User: The target is Rus Holliday junction resolvase: MNSLTITIPLPARAVSQNSRAHFRVKANATKLQRGIARIQCKKALKGESPPKWKKASIAIHAFFRTKTHPDPANFIGSLKASFDGIEDSGVIENDKNLWPERPTFGTDKDCPHVTLIITEEVEP

The starting nanobody is: QVQLQESGGGLVQPGGSLRLSCAASGTGANLNNMGWYRQAPGKERELVASILRGDPTYYAESVEGRFTISRDNVKNTLYLQMNSLKPEDTAMYYCRDWDRNSWGQGTQVTVSS

Structure prediction before any mutation:
């Protein structure tokens, strides 16, 4: 196996500031995002041992409800918890060696989501 | 391993149409997560259209409304219908299979200016 595909929800967006409940909502959303990515990777492995790839690329295909989307750099940053979850699953040894490709931004008004395609980079 | 072969390129006048095909073969060939890229001379390769599992699509702004990506999973063939072609569409066009990190060799599209 040299590629793994998972689907996750769009990262949560916080719209309110300046409260302790707001803090806890953001922290819980981050923890949930990390856990979802871990579980989706475990499902995609279908019971196989995690590959512990040393280096991988990750293609990022986001589908928003409309054509409006964040800047690419901000969007990649919003996936940090998801990258942590990929590492937690054992697909990659360390998410520092998970190299993002330029994200694409499509539209899916019925089911907004992100498809992540993690591909092992094999040294010659 | 999967092999991808593009075809359907050629020389066409502005306003014309072409349909590119990308035939996939090899062990476990499927067309779940596919894209069309293009590269013009002196420019970086750019993604122009993609279709992923479940059929969500993406189009670059420069081609939206003019290009249509589709696939035939029975024939294991990815298509790019290109209408209203412009000189700016002149490029080598490549198909990519993200699941297998595979690229085709490319097919040249030339729109006379």
């Amino acid at each position: 196996m040299n590629s793994l595909t998972i689907t996750i929800p769009l990262p949560a967006r916080a719209v309110s500031q300046n409260s302790r409940a707001h803090f806890r909502v953001k922290a819980n959303a981050t923890k949930l995002q990390r856990g979802i990515a871990r579980i989706q990777c475990k499902k995609a492995l279908k019971g196989e041992s995690p590959p512990k790839w040393k280096k991988a690329s990750i293609a990022i295909h986001a589908f928003f409800r409309t054509k409006t989307h964040p800047d690419p750099a901000n969007f990649i940053g919003s996936l940090k918890a998801s990258f942590d979850g990929i590492e937690d699953s054992g697909v990659i040894e360390n998410d520092k060696n998970l190299w993002p490709e330029r994200p694409t931004f499509g539209t899916d008004k019925d089911c907004p989501h992100v498809t992540l395609i993690i591909t092992e980079e094999v040294e010659p | 391993q999967v092999q991808l072969q593009e075809s359907g390129g050629g020389l066409v006048q502005p306003g014309g149409s072409l349909r590119l095909s990308c035939a996939a073969s090899g062990t476990g060939a499927n067309l779940n997560n596919m894209g069309w890229y293009r590269q013009a001379p002196g420019k970086e390769r750019e993604l122009v259209a993609s279709i992923l599992r479940g059929d969500p699509t993406y189009y670059a702004e420069s081609v939206e409304g003019r290009f249509t990506i589709s696939r035939d999973n029975v024939k294991n063939t990815l298509y790019l219908q290109m209408n209203s072609l412009k000189p700016e569409d002149t490029a080598m066009y490549y198909c990519r299979d993200w699941d297998r990190n595979s690229w085709g060799q490319g097919t040249q599209v030339t729109v006379s200016s």

Where is the site?

Reply: Mainly on target strands carrying His61, Phe63, Thr104, Phe105 and Ile117. All structures and binding effects here are predicted, not measured. Numbering runs sequentially along each chain, without an antibody scheme.

User: The first step swaps nanobody tryptophan 98 to serine and asparagine 101 to threonine, in CDR3. Trp98 rests against target Ala59, His61 and Ile117, Asn101 against target Thr119. How is binding affected?

Reply: Very negatively, the prediction says. No reliable pose emerges, perhaps because serine cannot cover the ring's broad footprint.

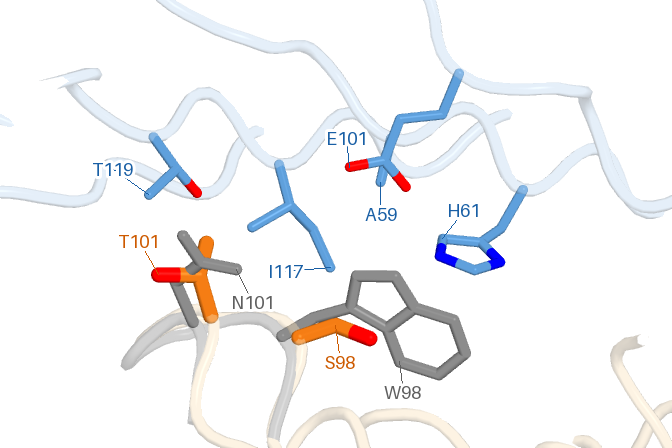
Tryptophan 98 to serine and asparagine 101 to threonine on the earlier pose, old side chains gray, new orange, with target residues including His61 and Thr119 blue. The close-ups each come from a single predicted structure, whose polar contacts are dashed; a bond that most other predictions lack is treated as absent in the text.

User: Do threonine 57 to leucine, in CDR2, and tryptophan 98 to lysine make a poorer binder? Thr57 grazes target Phe63, Gly106 and Thr107.

Reply: Yes, a far poorer predicted binder, with no dependable placement. Lysine may put charge on a largely nonpolar patch.

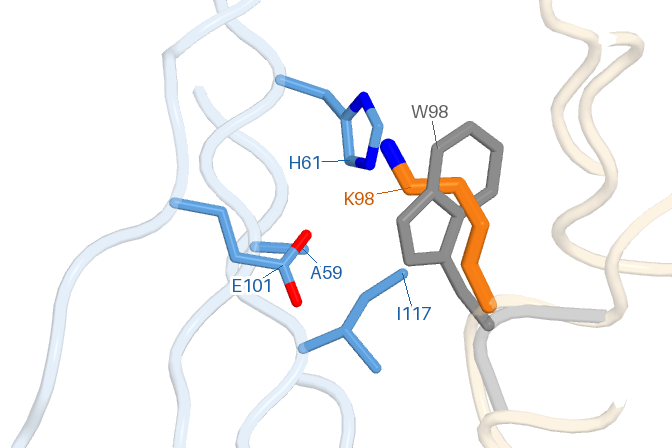
Tryptophan 98 to lysine, overlaid near target Ala59 and Ile117.

User: Stronger, weaker or unchanged: asparagine 33 to aspartate in CDR1, with proline 56 to leucine in CDR2? Asn33 touches target Ile117; Pro56 touches target Phe63 and His113.

Reply: Much weaker, as modelled, and the pose is uncertain. Charge beside Ile117 or lost loop rigidity could be responsible.

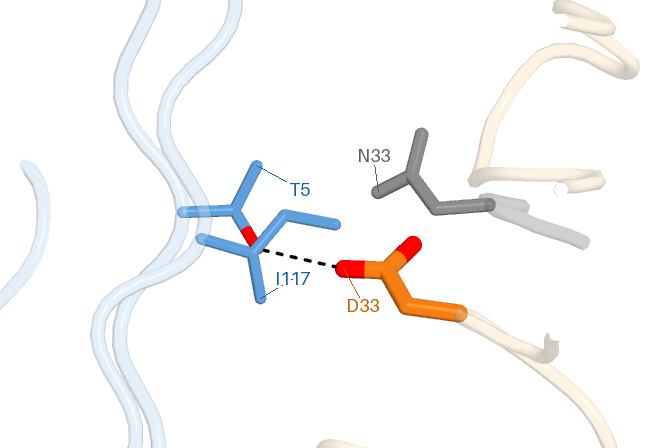
Asparagine 33 to aspartate, near target Thr5 and Ile117.

User: In CDR2, Leu52 meets target His61, Phe63 and Thr115, and Tyr58 lies along target Thr104 to Gly106. True or false: leucine 52 to asparagine with tyrosine 58 to leucine leaves binding about equal?

Reply: False; predicted binding is far better, and this becomes the working design. Asn52 hydrogen-bonds to target His61, while Leu58 nestles against His61, Phe63, Thr104 and Phe105. The pose shifts, losing two salt bridges but hydrogen-bonding nanobody Tyr37 to target Glu101. The smaller leucine may seat better, though neither swap is tested alone.

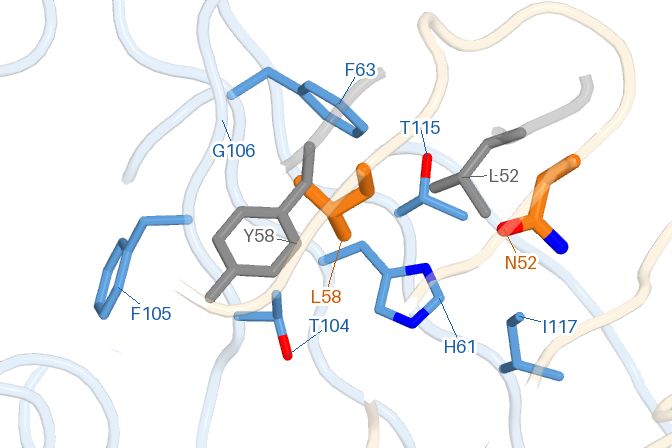
Tyrosine 58 to leucine and leucine 52 to asparagine, near target His61 and Phe63.

User: What is the impact of returning asparagine 52 to leucine, giving up that His61 bond, and swapping aspartate 99 to tyrosine? Asp99, in CDR3, skims target Asn2, Ser3 and Thr5.

Reply: Positive, by prediction, so both swaps enter the working design. Leu52 again covers target His61, Phe63 and Thr115, and nanobody Ser50 now hydrogen-bonds to His61. Tyr99 finds no lasting contact, so restored nonpolar packing seems the likelier explanation.

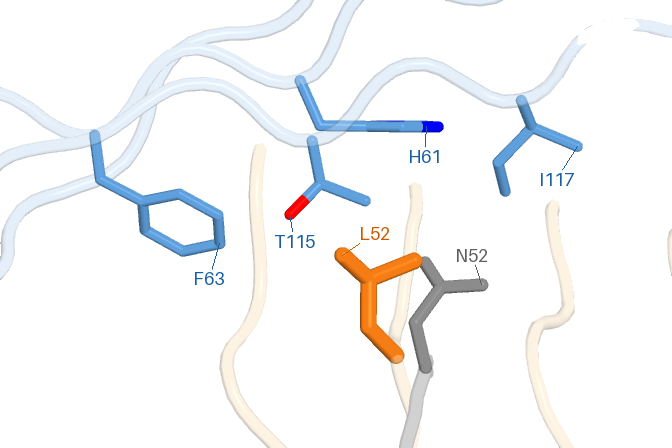
Asparagine 52 to leucine, near target His61, Phe63 and Thr115.

User: Is binding poorer with leucine 58 to methionine and tyrosine 59 to arginine? Leu58 now spans target His61 to Phe63 and Thr104 to Gly106; Tyr59 shares a backbone hydrogen bond with target Phe105.

Reply: Yes, far poorer in the model, without a convincing pose. Two flexible side chains may unsettle that backbone pairing.

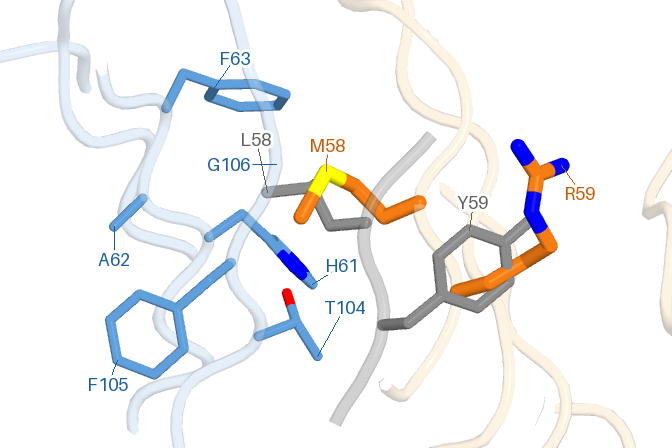
Leucine 58 to methionine and tyrosine 59 to arginine, near target Phe63 and Phe105.

User: How would you classify leucine 52 to glutamate with tyrosine 99 to asparagine? Only Leu52 has steady contacts, including target Phe63.

Reply: As a much weaker predicted binder. Its placement is unresolved, but burying a carboxylate beside Phe63 is probably costly.

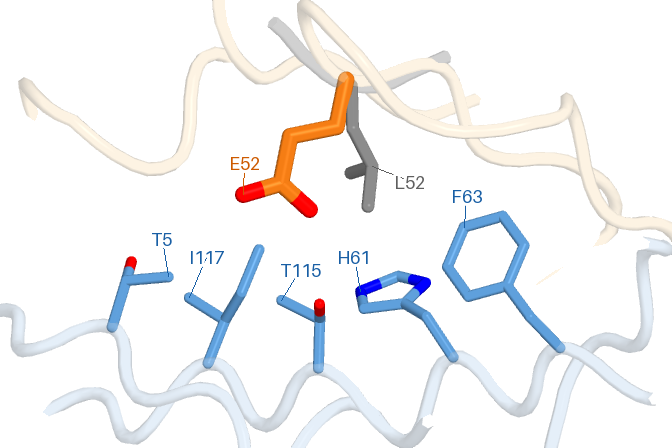
Leucine 52 to glutamate, overlaid near target Phe63 and Thr115.

User: Serine 50 to alanine and leucine 58 to phenylalanine leave binding about equal: true or false? Ser50, in CDR2, hydrogen-bonds to target His61 and Thr104, which Leu58 also touches.

Reply: False; computed binding is far worse, with no clear pose. Alanine lacks the bonding hydroxyl, and phenylalanine may crowd the strands.

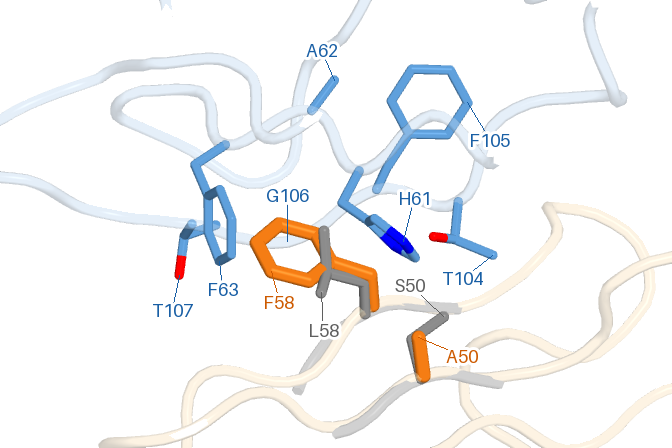
Serine 50 to alanine and leucine 58 to phenylalanine, overlaid near target His61 and Thr104.

User: What effect comes from reverting leucine 58 to tyrosine, across those two target strands, alongside tyrosine 99 to asparagine?

Reply: A strongly negative predicted effect, leaving the pose in doubt. This is the starting sequence except at position 99, which supports Leu58 as a source of the earlier gain.

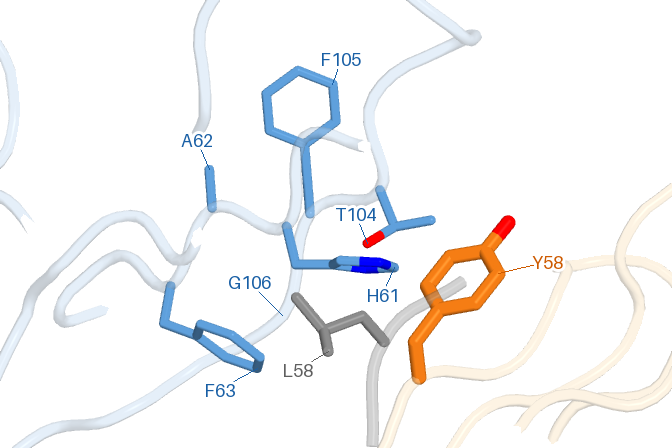
Leucine 58 to tyrosine, near target Phe63 and Phe105.

User: Do serine 50 to leucine and tyrosine 59 to tryptophan weaken binding? Ser50 bonds to target His61 and Thr104, Tyr59 to target Phe105.

Reply: Yes, greatly, according to the prediction. No trustworthy pose appears; leucine removes the hydroxyl, and both replacements may be too bulky.

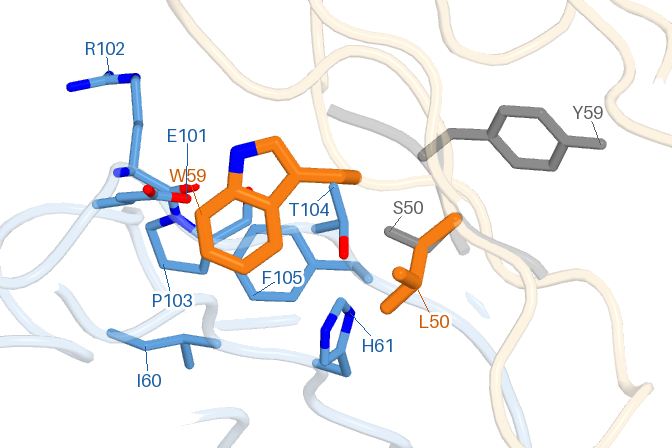
Serine 50 to leucine and tyrosine 59 to tryptophan, overlaid near target His61 and Phe105.

User: Stronger, weaker or unchanged: leucine 58 to isoleucine, against target Phe63 and Phe105, with tyrosine 99 to phenylalanine?

Reply: Predicted to be much weaker, with no settled pose. Branching nearer the backbone may spoil the fit at 58. Contacts would not explain any contribution from 99.

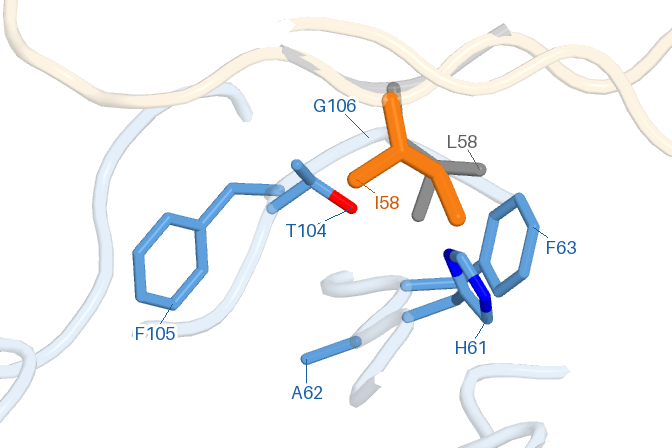
Leucine 58 to isoleucine, overlaid near target Phe63 and Phe105.

User: Leu58 and Trp98 both touch target His61, and Trp98's backbone now bonds to target Ser3. Is it true that leucine 58 to serine with tryptophan 98 to isoleucine preserves binding?

Reply: No, expected binding is far worse, and placement is unreliable. Shrinking both probably sacrifices too much buried surface.

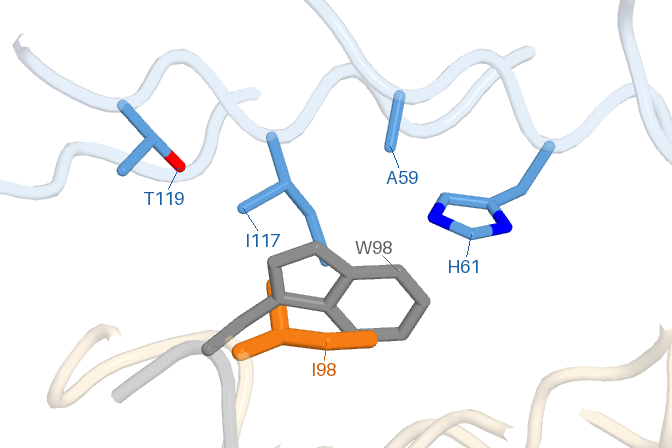
Tryptophan 98 to isoleucine, overlaid near target His61 and Ile117.

User: How do leucine 58 to glutamate and tyrosine 59 to valine affect binding? Both old residues contact target Phe105.

Reply: Very negatively, as computed. The pose is undetermined, but glutamate would plausibly bury charge between the target's phenylalanines.

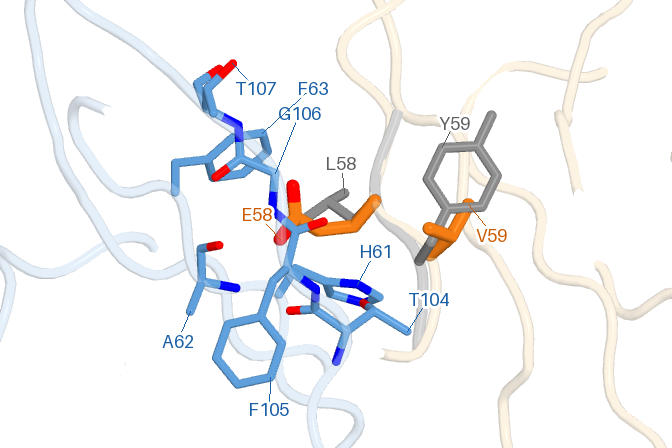
Leucine 58 to glutamate and tyrosine 59 to valine, overlaid near target Phe63 and Phe105.

User: Does asparagine 33 to arginine with arginine 96 to aspartate give a poorer binder? Asn33 leans on target Ile117; Arg96, in CDR3, brushes target Thr119.

Reply: Yes, far poorer by prediction, with no credible pose. Arginine may be too long at 33, or the charge reversal may disturb CDR3.

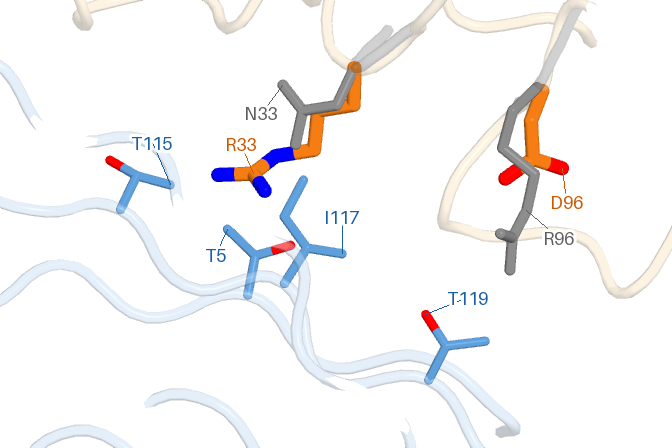
Asparagine 33 to arginine and arginine 96 to aspartate, overlaid near target Ile117 and Thr119.

User: Where does serine 50 to asparagine with arginine 100 to histidine fall? Ser50 bridges target His61 and Thr104; Arg100 has no regular partner.

Reply: Among the much weaker predicted binders. Its contacts are uncertain, but a larger polar group may not fit where serine does.

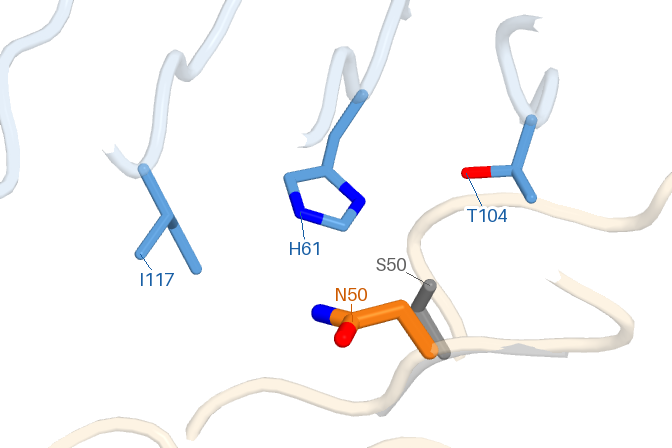
Serine 50 to asparagine, overlaid near target His61 and Thr104.

User: True or false: tryptophan 98 to leucine with asparagine 101 to threonine matches the working design? Trp98 covers the target's Ile117 patch; Asn101 touches target Asn2 and Thr119.

Reply: False; modelled binding is far worse, without a firm pose. Hydrophobicity alone may not replace the ring, though Thr101 could share the blame.

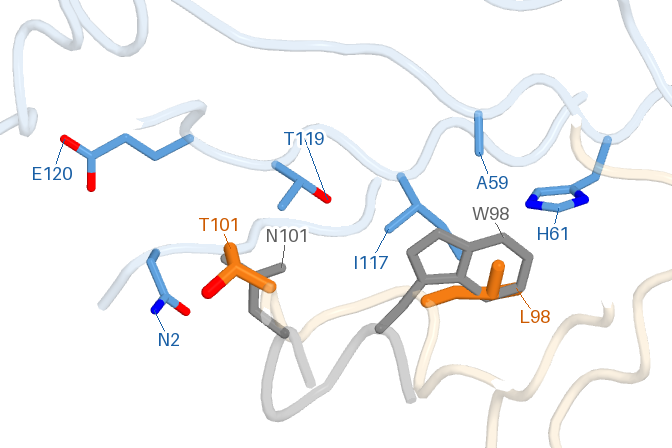
Tryptophan 98 to leucine and asparagine 101 to threonine, overlaid near target Ile117 and Thr119.

User: What is the impact of asparagine 33 to glycine and tyrosine 59 to asparagine? The old residues meet target Ile117 and Phe105, respectively.

Reply: Sharply negative in the prediction, with placement unclear. Glycine removes packing. Asparagine could keep the backbone bond, so contacts don't explain any cost at 59.

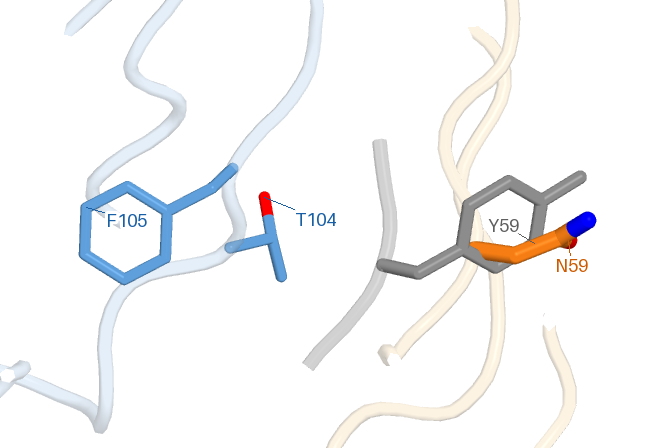
Tyrosine 59 to asparagine, near target Thr104 and Phe105.

User: Is binding poorer after leucine 58 to threonine and tryptophan 98 to tyrosine, both beside target His61?

Reply: Yes, predicted to be far poorer. Yet Thr58 hydrogen-bonds to target His61 and Thr104, Tyr98 keeps tryptophan's partners, and nanobody Arg96 regains a salt bridge with target Glu101. Thr58 lacks leucine's packing against target Ala62 and Gly106, suggesting that added polar bonds don't repay lost nonpolar coverage.

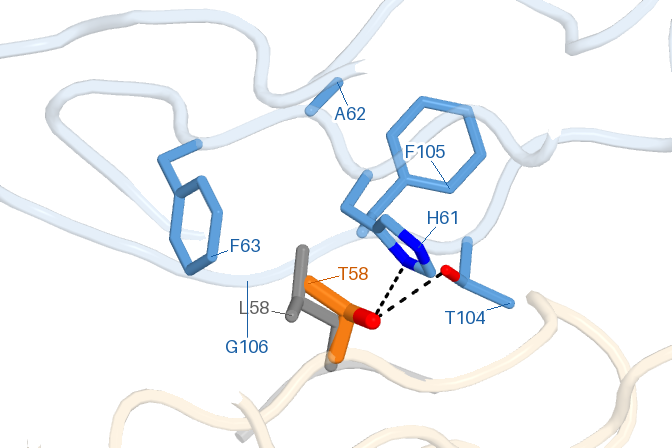
Leucine 58 to threonine, near target His61 and Thr104.

User: Stronger, weaker or unchanged: arginine 96 to tyrosine with arginine 100 to alanine? Their only contact is Arg96's light touch on target Thr119.

Reply: Much weaker, as computed, with no secure pose. The contacts don't explain it; these arginines may support CDR3's shape.

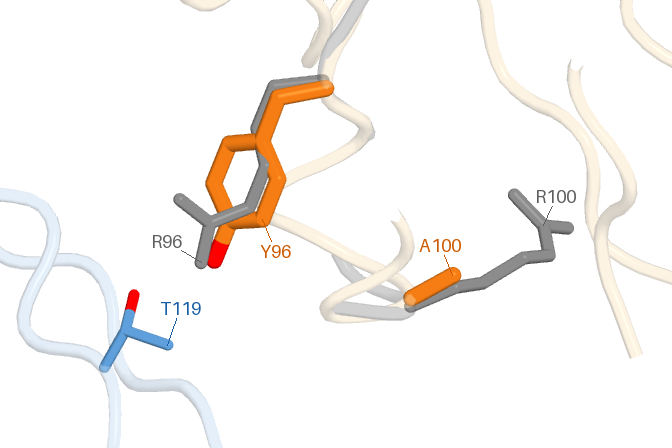
Arginine 96 to tyrosine and arginine 100 to alanine, overlaid near target Thr119.

User: Which design is best overall?

Reply: The working design from step five: QVQLQESGGGLVQPGGSLRLSCAASGTGANLNNMGWYRQAPGKERELVASILRGDPTLYAESVEGRFTISRDNVKNTLYLQMNSLKPEDTAMYYCRDWYRNSWGQGTQVTVSS

It carries tyrosine 58 to leucine and aspartate 99 to tyrosine, and is predicted to bind far better than the start, with a confidently modelled interface.

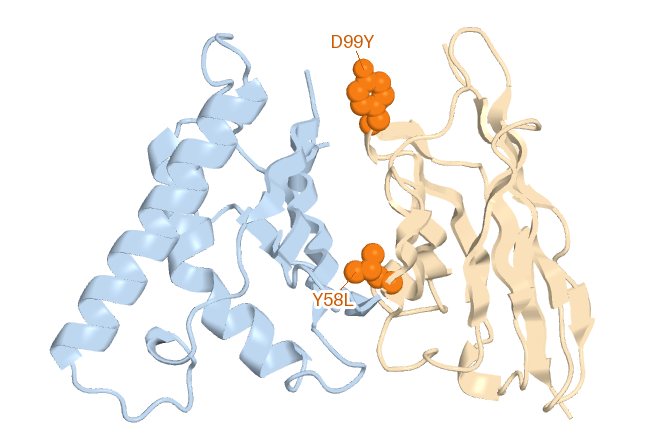
The final complex, target pale blue and nanobody pale orange, with changed side chains as orange spheres.

User: What does this target want from a binder?

Reply: The predictions favor leucines at nanobody 52 and 58 around target His61 and Phe63, and tryptophan at 98 over target Ala59, His61 and Ile117. Hydrogen bonds frame this packing: the small Ser50 to target His61 and Thr104, framework Tyr37 to target Glu101, and Tyr59's backbone to target Phe105.

They disfavor charge at 52, 58 or 98, reshaping Leu58, shrinking Trp98 and replacing Ser50. Since the swaps all come in pairs, each single-position preference remains an inference.